A phenylalanine sat at the centre of this binding site, on a strand where it was flanked by a glycine and an arginine. The target was a Ribonuclease R winged-helix domain-containing protein from the DPANN group, and the binder was an antibody Fv. All structures and binding outcomes here were predicted by computation, and none was measured in an experiment.

Target: MIKEADNLRKNILKIIQKNANPISTQDISTELQKPWHSIQTRCLRLQIENKITGFRVGRINLWQAK

Starting design: VH: QVQLVQSGAEVKKPGASVKVSCKASGYTFTKYAISWVRQAPGQGIEWMGWINADSGSANYAQKVQGRVTMTTDRSTSTAYMDLRSLRSDDTAVYYCARGEEYDDDGLYDYGGMDVWGQGTTVTVSS VL: DVVMTQSPLSLPVTLGQPASISCRSSQSLPEEILRLIRNWFQQRPGQSPRRLIYKASNRASGVPDRFSGSGSGTDFTLKISRVEAEDVGFYYCMQRLGWRATFGGGTKVEIK

In silico complex, binder last:
Amino acid sequence: MIKEADNLRKNILKIIQKNANPISTQDISTELQKPWHSIQTRCLRLQIENKITGFRVGRINLWQAK
Amino acid sequence: QVQLVQSGAEVKKPGASVKVSCKASGYTFTKYAISWVRQAPGQGIEWMGWINADSGSANYAQKVQGRVTMTTDRSTSTAYMDLRSLRSDDTAVYYCARGEEYDDDGLYDYGGMDVWGQGTTVTVSS
Amino acid sequence: DVVMTQSPLSLPVTLGQPASISCRSSQSLPEEILRLIRNWFQQRPGQSPRRLIYKASNRASGVPDRFSGSGSGTDFTLKISRVEAEDVGFYYCMQRLGWRATFGGGTKVEIK
């Protein structure tokens, strides 16, 4: 098994990149059937790497490709 | 006092370029995004693009994609908008506006355009 | 692409009377997101735009309480309870989603 943690990160990035509009941590979690915190942590790391940008709208975290 | 002060009016011929500056003061420049819009005479407001003032990453409206470059200079707290291959229908007042605040949680708070520059008139005529 | 449909385009009013401006977003989003991304701007003659209302109903600093915002779903409204002479100008709704902003076509408010 190679890079199963990297597979989740890769799938998160694919979903974000395919959406024209920002997508929420909750929506990604629902689509991938993975825990909210697992998605959120990876989104924050992807933002540090300058691959996505995060926006807070009330209690909702939205992610958008660069 | 939070301020955005823009460069002065420009008169250009078709095919030329224009670079408008937007100097920020009274706040931490890298903590907020900058948006650019324009308003043709007698027309509404048209969004042109958005730039992350920290990273310099920019996103542009489709109508101007390929002709516009937005940059920042952190050392002078100044944003720039460079529009190339000017046409007569680029005649407008160009505004910068302070965008979303980047918070300590690593996210931009939704809001935006709370402070506007005074506008820069760009006239493109033969 | 998102379209913000604003009405009316022109709104002549009598001083001291109420005014109401409507805006509709073409974008379907969860209600809690739509509420929070709604903005209203005022542009007085010869001036830069200024923010009046953000997050649907919050007045920006220095905006008189005669201005109010409301909305439901993709529809939202700016109200001026008693129009004053200084309220003449253009009004724009705006929706911001991610880094993209979309403005309505504008409403000209003028005194009869």
């Amino acid at each position: 098994m190679i890079k199963e943690a990297d597979n989740l990160r890769k799938n998160i990035l694919k979903i974000i990149q395919k959406n024209a509009n920002p997508i929420s941590t909750q929506d990604i979690s629902t689509e991938l059937q993975k825990p909210w915190h697992s998605i959120q942590t990876r989104c924050l790391r992807l933002q540090i790497e300058n691959k996505i940008t995060g926006f807070r709208v009330g209690r909702i975290n939205l992610w958008q490709a660069k | 006092q939070v301020q955005l002060v823009q460069s002065g009016a420009e008169v250009k011929k078709p095919g030329a370029s224009v670079k408008v500056s937007c100097k920020a003061s009274g706040y931490t420049f890298t903590k907020y995004a900058i948006s650019w819009v324009r308003q043709a005479p007698g027309q509404g407001i048209e969004w042109m693009g958005w730039i992350n003032a920290d990273s310099g990453s920019a996103n542009y409206a489709q109508k101007v994609q390929g002709r516009v470059t937005m940059t920042t200079d952190r050392s002078t707290s100044t944003a720039y908008m460079d529009l190339r291959s000017l046409r007569s229908d680029d005649t407008a007042v160009y505004y910068c506006a302070r965008g979303e605040e980047y918070d300590d949680d690593g996210l931009y708070d939704y809001g935006g355009m709370d402070v506007w520059g005074q506008g820069t008139t760009v006239t493109v005529s033969s | 692409d998102v379209v913000m449909t604003q009405s009316p385009l022109s709104l002549p009013v009598t001083l001291g009377q109420p005014a109401s401006i409507s805006c509709r977003s073409s974008q379907s989003l969860p209600e809690e997101i739509l509420r929070l991304i709604r903005n209203w701007f005022q542009q007085r003659p010869g001036q830069s735009p200024r923010r009046l209302i953000y997050k649907a109903s919050n007045r920006a600093s220095g905006v008189p309480d005669r201005f109010s915002g409301s909305g439901s779903g993709t529809d939202f409204t700016l109200k001026i309870s008693r129009v004053e002479a200084e309220d003449v100008g253009f009004y724009y709704c705006m929706q911001r989603l991610g880094w993209r902003a979309t403005f309505g076509g504008g409403t000209k408010v003028e005194i009869k």

Numbering ran sequentially along each chain, not by an antibody scheme. At the start, heavy-chain CDR-H3 paired backbone to backbone with target G54 and R56, on either side of that phenylalanine, F55. The light-chain loops reached target N21, P22, F55, V57, I60 and Q64.

## Variant 1

Heavy-chain Y108→N replaced a ring that lay against target T53 and F55, at a position whose backbone bonded to G54 and R56. In this binder, the change reduced predicted binding. No reliable complex emerged, but asparagine was probably too small and polar to cover target F55.

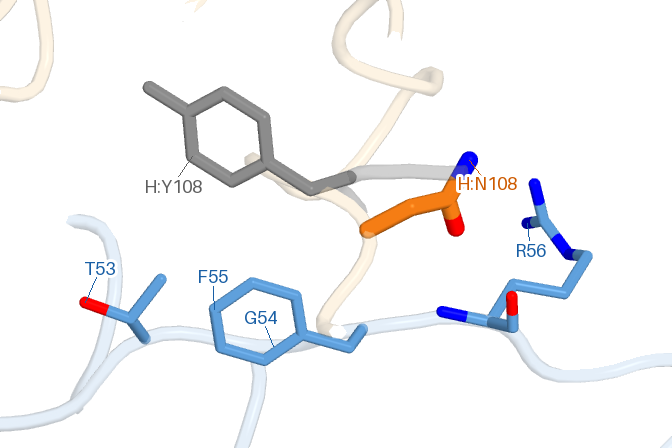
Heavy-chain Y108→N is overlaid on the earlier pose near target T53 and F55, with the old side chain gray, the new one orange and target residues blue. Dashes in these pictures mark polar contacts in a single prediction; the text follows the consensus of the predictions, so the two can differ.

## Variant 2

Heavy-chain D109→E + light-chain L36→E altered an aspartate that grazed target R56 and a leucine resting on target V57. In predicted binding, this was neither a gain nor a loss, and the starting design was retained. Heavy-chain E109 formed a salt bridge with target R56, light-chain E36 met target V57 and G58, and light-chain W99 gained a hydrogen bond to the target A65 backbone. Placing a charge beside a valine may have offset these additions.

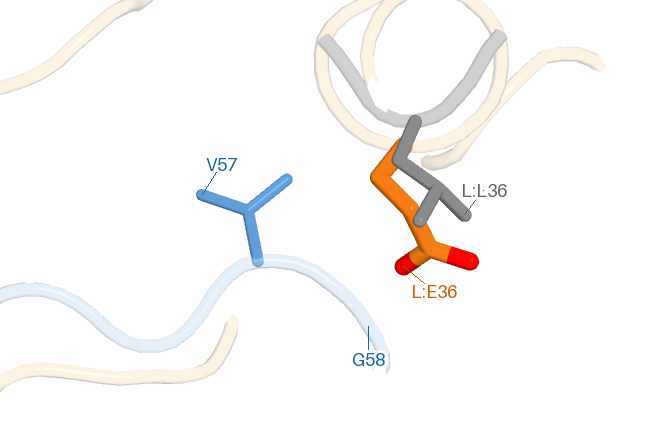
Light-chain L36→E is shown beside target V57 and G58.

## Variant 3

Light-chain Q27→D + L36→V + L97→T + W99→Y changed residues that touched, respectively, target N21, V57, N21 and P22, and F55 and Q64. With these in place, the binder was predicted to underperform the starting design. Its placement was uncertain. Shortening both leucines may have cost packing, though no single change could be blamed.

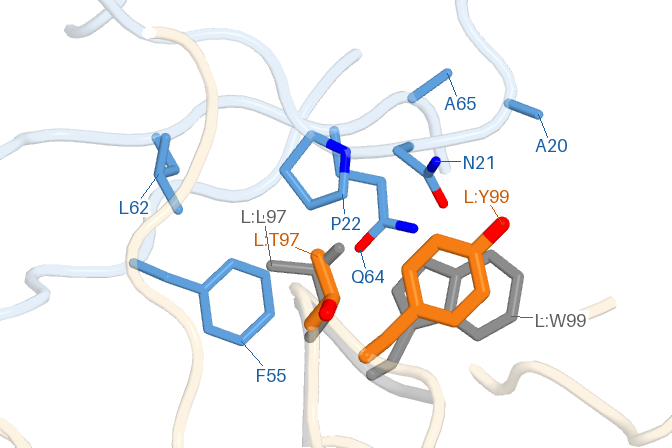
Light-chain W99→Y + L97→T are overlaid on the earlier pose near target N21, P22, F55 and Q64.

## Variant 4

Heavy-chain D109→E + Y110→L involved the aspartate near target R56 and a tyrosine covering target F55 and V57. For this binder, modelled association was on par with the starting design, which was kept. Leucine preserved the packing and the backbone bond to target R56, suggesting that a ring was unnecessary, while glutamate only brushed R56. Heavy-chain A58 gained a backbone hydrogen bond to target K66, and light-chain E32 left target I60.

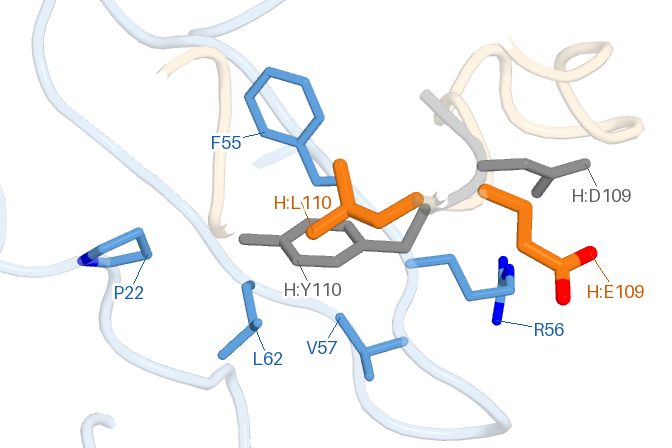
Heavy-chain D109→E + Y110→L are shown with target F55, R56 and V57.

## Variant 5

Heavy-chain Y108→K exchanged the ring on target T53 and F55 for a flexible, charged side chain. Relative to the starting design, it seemed to disfavor complex formation in the prediction. No dependable pose was found; lysine's charge probably suited the nonpolar ring of target F55 poorly.

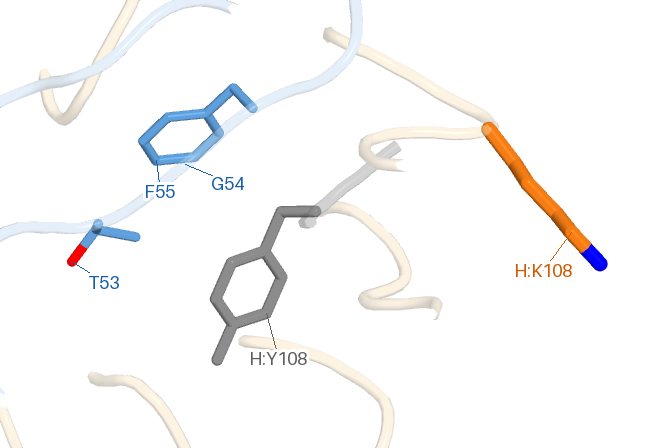
Heavy-chain Y108→K is overlaid on the earlier pose beside target T53, G54 and F55.

## Variant 6

Heavy-chain L107→P replaced a leucine nestled among target G54, R56, N61 and W63. In this binder, the change lowered predicted binding and left the pose unresolved. Proline has less reach and constrains the backbone, so it may have disturbed both the packing and the adjacent strand pairing.

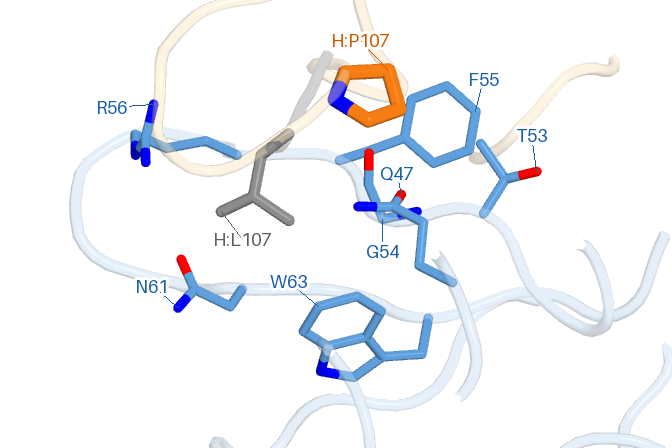
Heavy-chain L107→P is overlaid on the earlier pose among target G54, R56, N61 and W63.

## Variant 7

Heavy-chain Y110→R put arginine where tyrosine had covered target F55 and V57. In computed binding, this was a step backward from the starting design. The new contacts were uncertain, but since leucine had been tolerated, a charge on this hydrophobic patch was a likelier cause than loss of the ring.

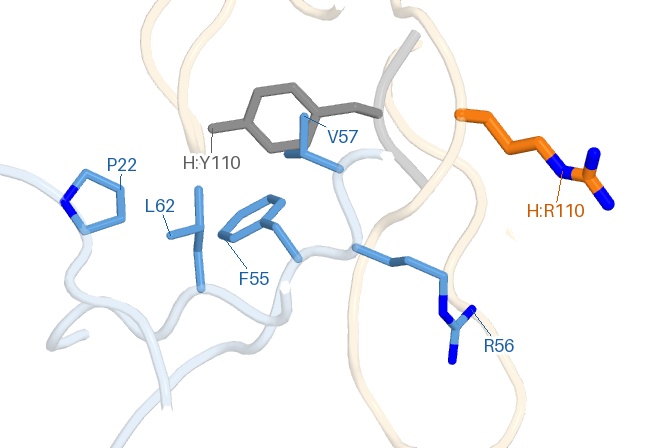
Heavy-chain Y110→R is overlaid on the earlier pose near target F55, R56 and V57.

## Variant 8

Heavy-chain Y108→L + D109→E + Y110→M + light-chain W99→Y changed the segment running along target T53 to V57, and the tryptophan on target F55 and Q64. With these in place, the binder was predicted to outperform the starting design, and it became the best design so far.

Heavy-chain L108 and M110 kept the backbone pairing and the contact with target F55. Light-chain Y99 still lay on target F55 and Q64 and added hydrogen bonds to T53 and the A65 backbone, while light-chain Q27 lost its bond to target N21. Tyrosine plausibly suited this partly polar surface, although its contribution was not isolated.

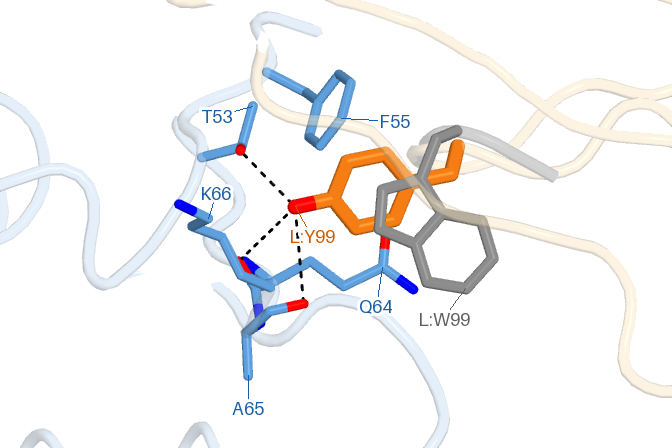
Light-chain W99→Y is shown with target T53, F55, Q64 and A65.

## Variant 9

Heavy-chain L108→Y + E109→D + M110→Y + light-chain Y99→F restored the original segment along target F55 and removed the hydroxyl from the tyrosine bonded to target T53. For this binder, predicted association was disfavored relative to the best design so far. Without a trustworthy pose, the missing hydroxyl was only a candidate explanation, inseparable from the heavy-chain reversions.

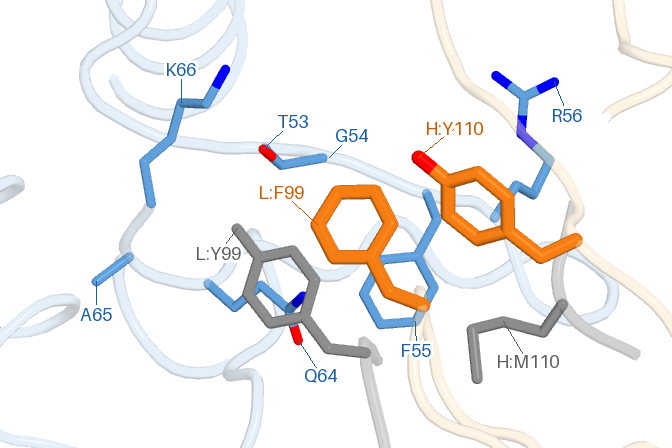
Light-chain Y99→F + heavy-chain M110→Y are shown with target T53, F55, R56 and Q64.

## Variant 10

Heavy-chain L107→Y enlarged the residue lying against target G54, F55, R56, N61 and W63. Relative to the best design so far, it seemed to disfavor the modelled complex. Tyrosine kept those contacts and added hydrogen bonds to target Q40 and N61, so the contacts did not explain the loss.

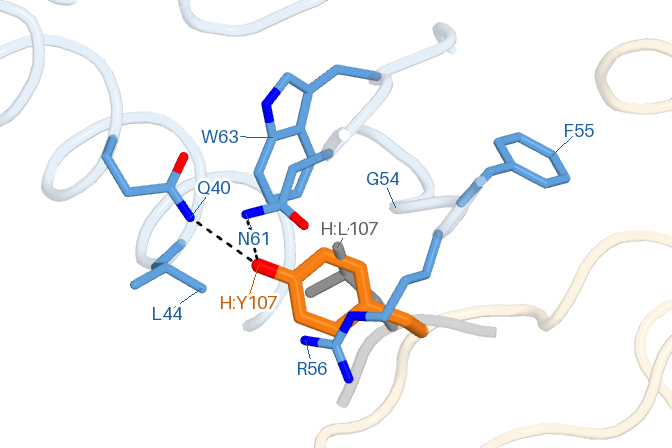
Heavy-chain L107→Y is shown among target Q40, R56, N61 and W63.

## Variant 11

Light-chain I33→V + R100→N altered an isoleucine on target V57 and I60 and an arginine with no persistent target contact. In this binder, the pair greatly boosted predicted binding, and both changes were carried forward.

The valine only skimmed the target, and the asparagine made no lasting contact. Elsewhere, light-chain Q27 regained its bond to target N21, and heavy-chain D105 traded its salt bridge with target R56 for packing against L44. The loops may have settled differently, but the contacts did not clearly account for so large a gain.

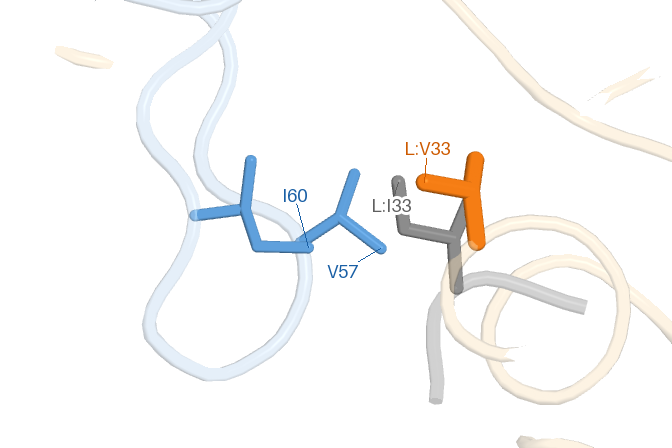
Light-chain I33→V is shown beside target V57 and I60.

## Variant 12

Light-chain G98→P replaced a glycine that lightly touched target P22, F55 and Q64. In predicted binding, this was a large step backward from the best design so far. No convincing complex emerged; proline may have distorted the loop presenting light-chain Y99.

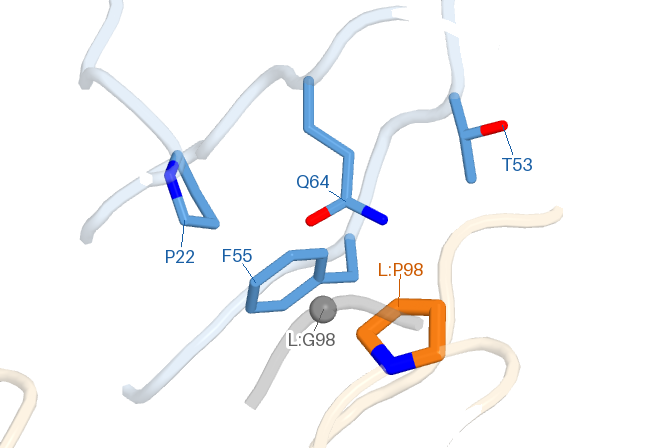
Light-chain G98→P is shown near target P22, F55 and Q64.

## Variant 13

Heavy-chain S57→D + L108→I + M110→I + light-chain Y99→W changed a serine bonded to target K66, both strand-pairing residues on target F55, and the tyrosine spanning target T53, F55 and Q64 to K66. With these in place, the binder was predicted to fall far below the best design so far. Its pose was unresolved. Isoleucine's branching or the loss of tyrosine's hydrogen bonds could have contributed.

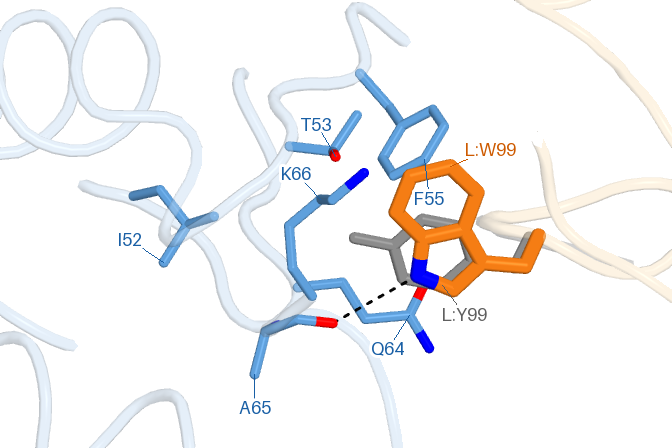
Light-chain Y99→W is shown with target T53, F55, Q64 and K66.

## Variant 14

Heavy-chain L108→G removed the side chain resting on target F55. For this binder, computed association was strongly disfavored relative to the best design so far. Glycine kept the backbone bond to target R56 but lost both the G54 bond and the F55 packing, while heavy-chain S57 gained a bond to target N50. The leucine had probably helped hold the strand pairing in place.

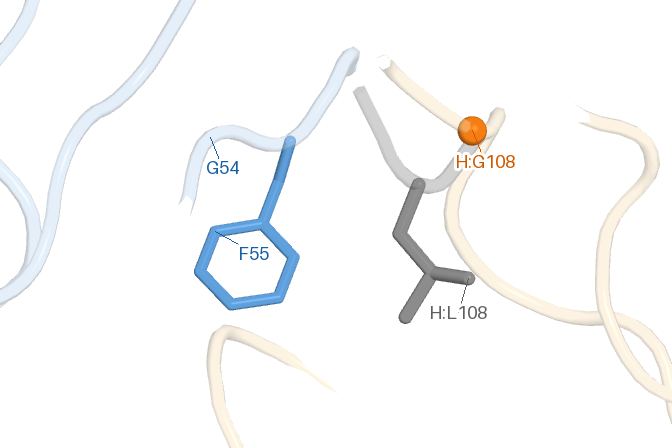
Heavy-chain L108→G is shown beside target G54 and F55.

## Variant 15

Light-chain G98→Q added a side chain where glycine had brushed target P22, F55 and Q64. Relative to the best design so far, it seemed to strongly disfavor complex formation in the prediction. The pose was uncertain, but the similar result with proline suggested that this position needed glycine's small size or backbone freedom.

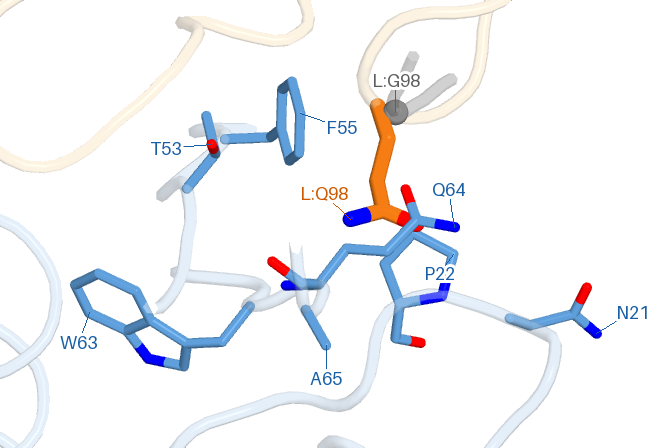
Light-chain G98→Q is overlaid on the earlier pose near target P22, F55 and Q64.

## Variant 16

Light-chain L34→Q replaced a CDR-L1 leucine that had no sustained contact with the target. In this binder, the change boosted predicted binding and was carried forward. Glutamine made no steady contact either, but light-chain Y99 gained a hydrogen bond to the target K66 backbone. The benefit was presumably indirect.

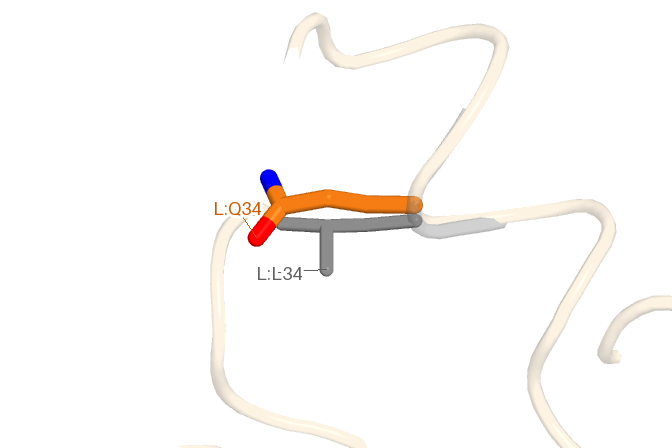
Light-chain L34→Q is shown with no target residue near enough to draw.

## Variant 17

Heavy-chain W50→R + A58→Y + light-chain L97→V + Y99→M altered residues grazing target F55 and K66, a leucine on target P22, and the tyrosine bonded to target T53 and Q64 to K66. In predicted binding, this was a large step backward from the best design so far. No reliable placement was found. Methionine could not reproduce tyrosine's hydroxyl bonds, one of several possible causes.

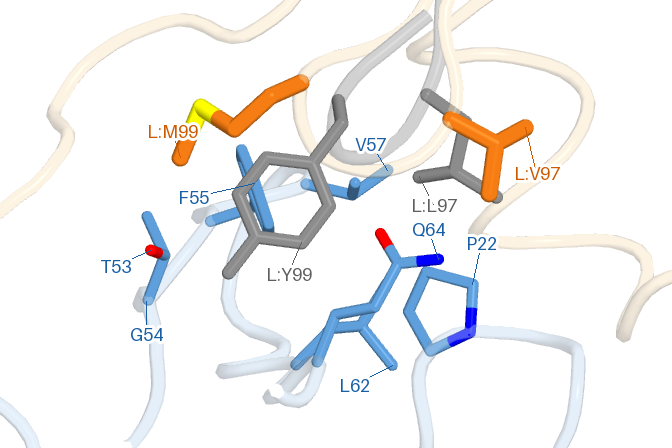
Light-chain L97→V + Y99→M are overlaid on the earlier pose near target P22, T53, F55 and Q64.

## Variant 18

Heavy-chain A58→Y + G106→T + L108→D + light-chain Q27→R changed an alanine near target K66, a glycine near target Q47 and G54, the leucine on target F55 and the glutamine bonded to target N21. With these in place, the binder was predicted to greatly underperform the best design so far. Its contacts were unresolved. Aspartate beside target F55 fitted the earlier losses with polar residues there, though the other changes may also have mattered.

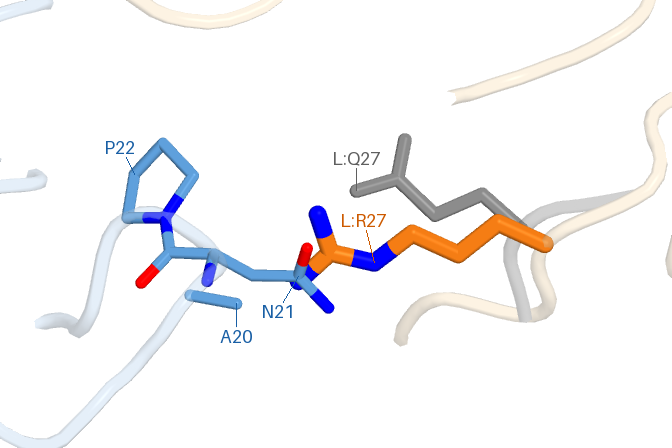
Light-chain Q27→R is overlaid on the earlier pose beside target A20, N21 and P22.

## What the predictions favored

The best design overall was variant 16, predicted to bind far better than the start. It carried heavy-chain Y108→L + D109→E + Y110→M and light-chain I33→V + L34→Q + W99→Y + R100→N.

Final design: VH: QVQLVQSGAEVKKPGASVKVSCKASGYTFTKYAISWVRQAPGQGIEWMGWINADSGSANYAQKVQGRVTMTTDRSTSTAYMDLRSLRSDDTAVYYCARGEEYDDDGLLEMGGMDVWGQGTTVTVSS VL: DVVMTQSPLSLPVTLGQPASISCRSSQSLPEEVQRLIRNWFQQRPGQSPRRLIYKASNRASGVPDRFSGSGSGTDFTLKISRVEAEDVGFYYCMQRLGYNATFGGGTKVEIK

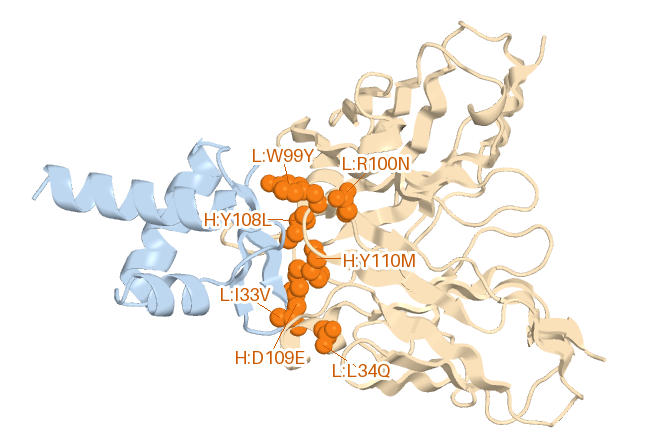
The whole final complex is shown with the target pale blue, the binder pale orange and side chains that differ from the start as orange spheres.

The predictions favored a CDR-H3 that paired its backbone with target G54 and R56 while covering F55 and V57 with sizeable hydrophobic side chains. Leucine or tyrosine served at heavy-chain 108, and methionine, leucine or tyrosine at heavy-chain 110. Heavy-chain 107 did better with leucine than with proline or tyrosine. Around this core, heavy-chain D103 formed a salt bridge with target R56, and heavy-chain S57 and N59 hydrogen-bonded to target K66.

On the light chain, the favored designs had glycine at 98 and tyrosine at 99, which joined packing on target F55 with hydrogen bonds to T53 and Q64 to K66. Light-chain V33 and N100, as a pair, and Q34 were also favored despite little direct contact.

The predictions argued against glycine, asparagine or a charge at heavy-chain 108, arginine at heavy-chain 110, and replacing light-chain G98. Extra hydrogen bonds or salt bridges did not by themselves ensure better predicted binding.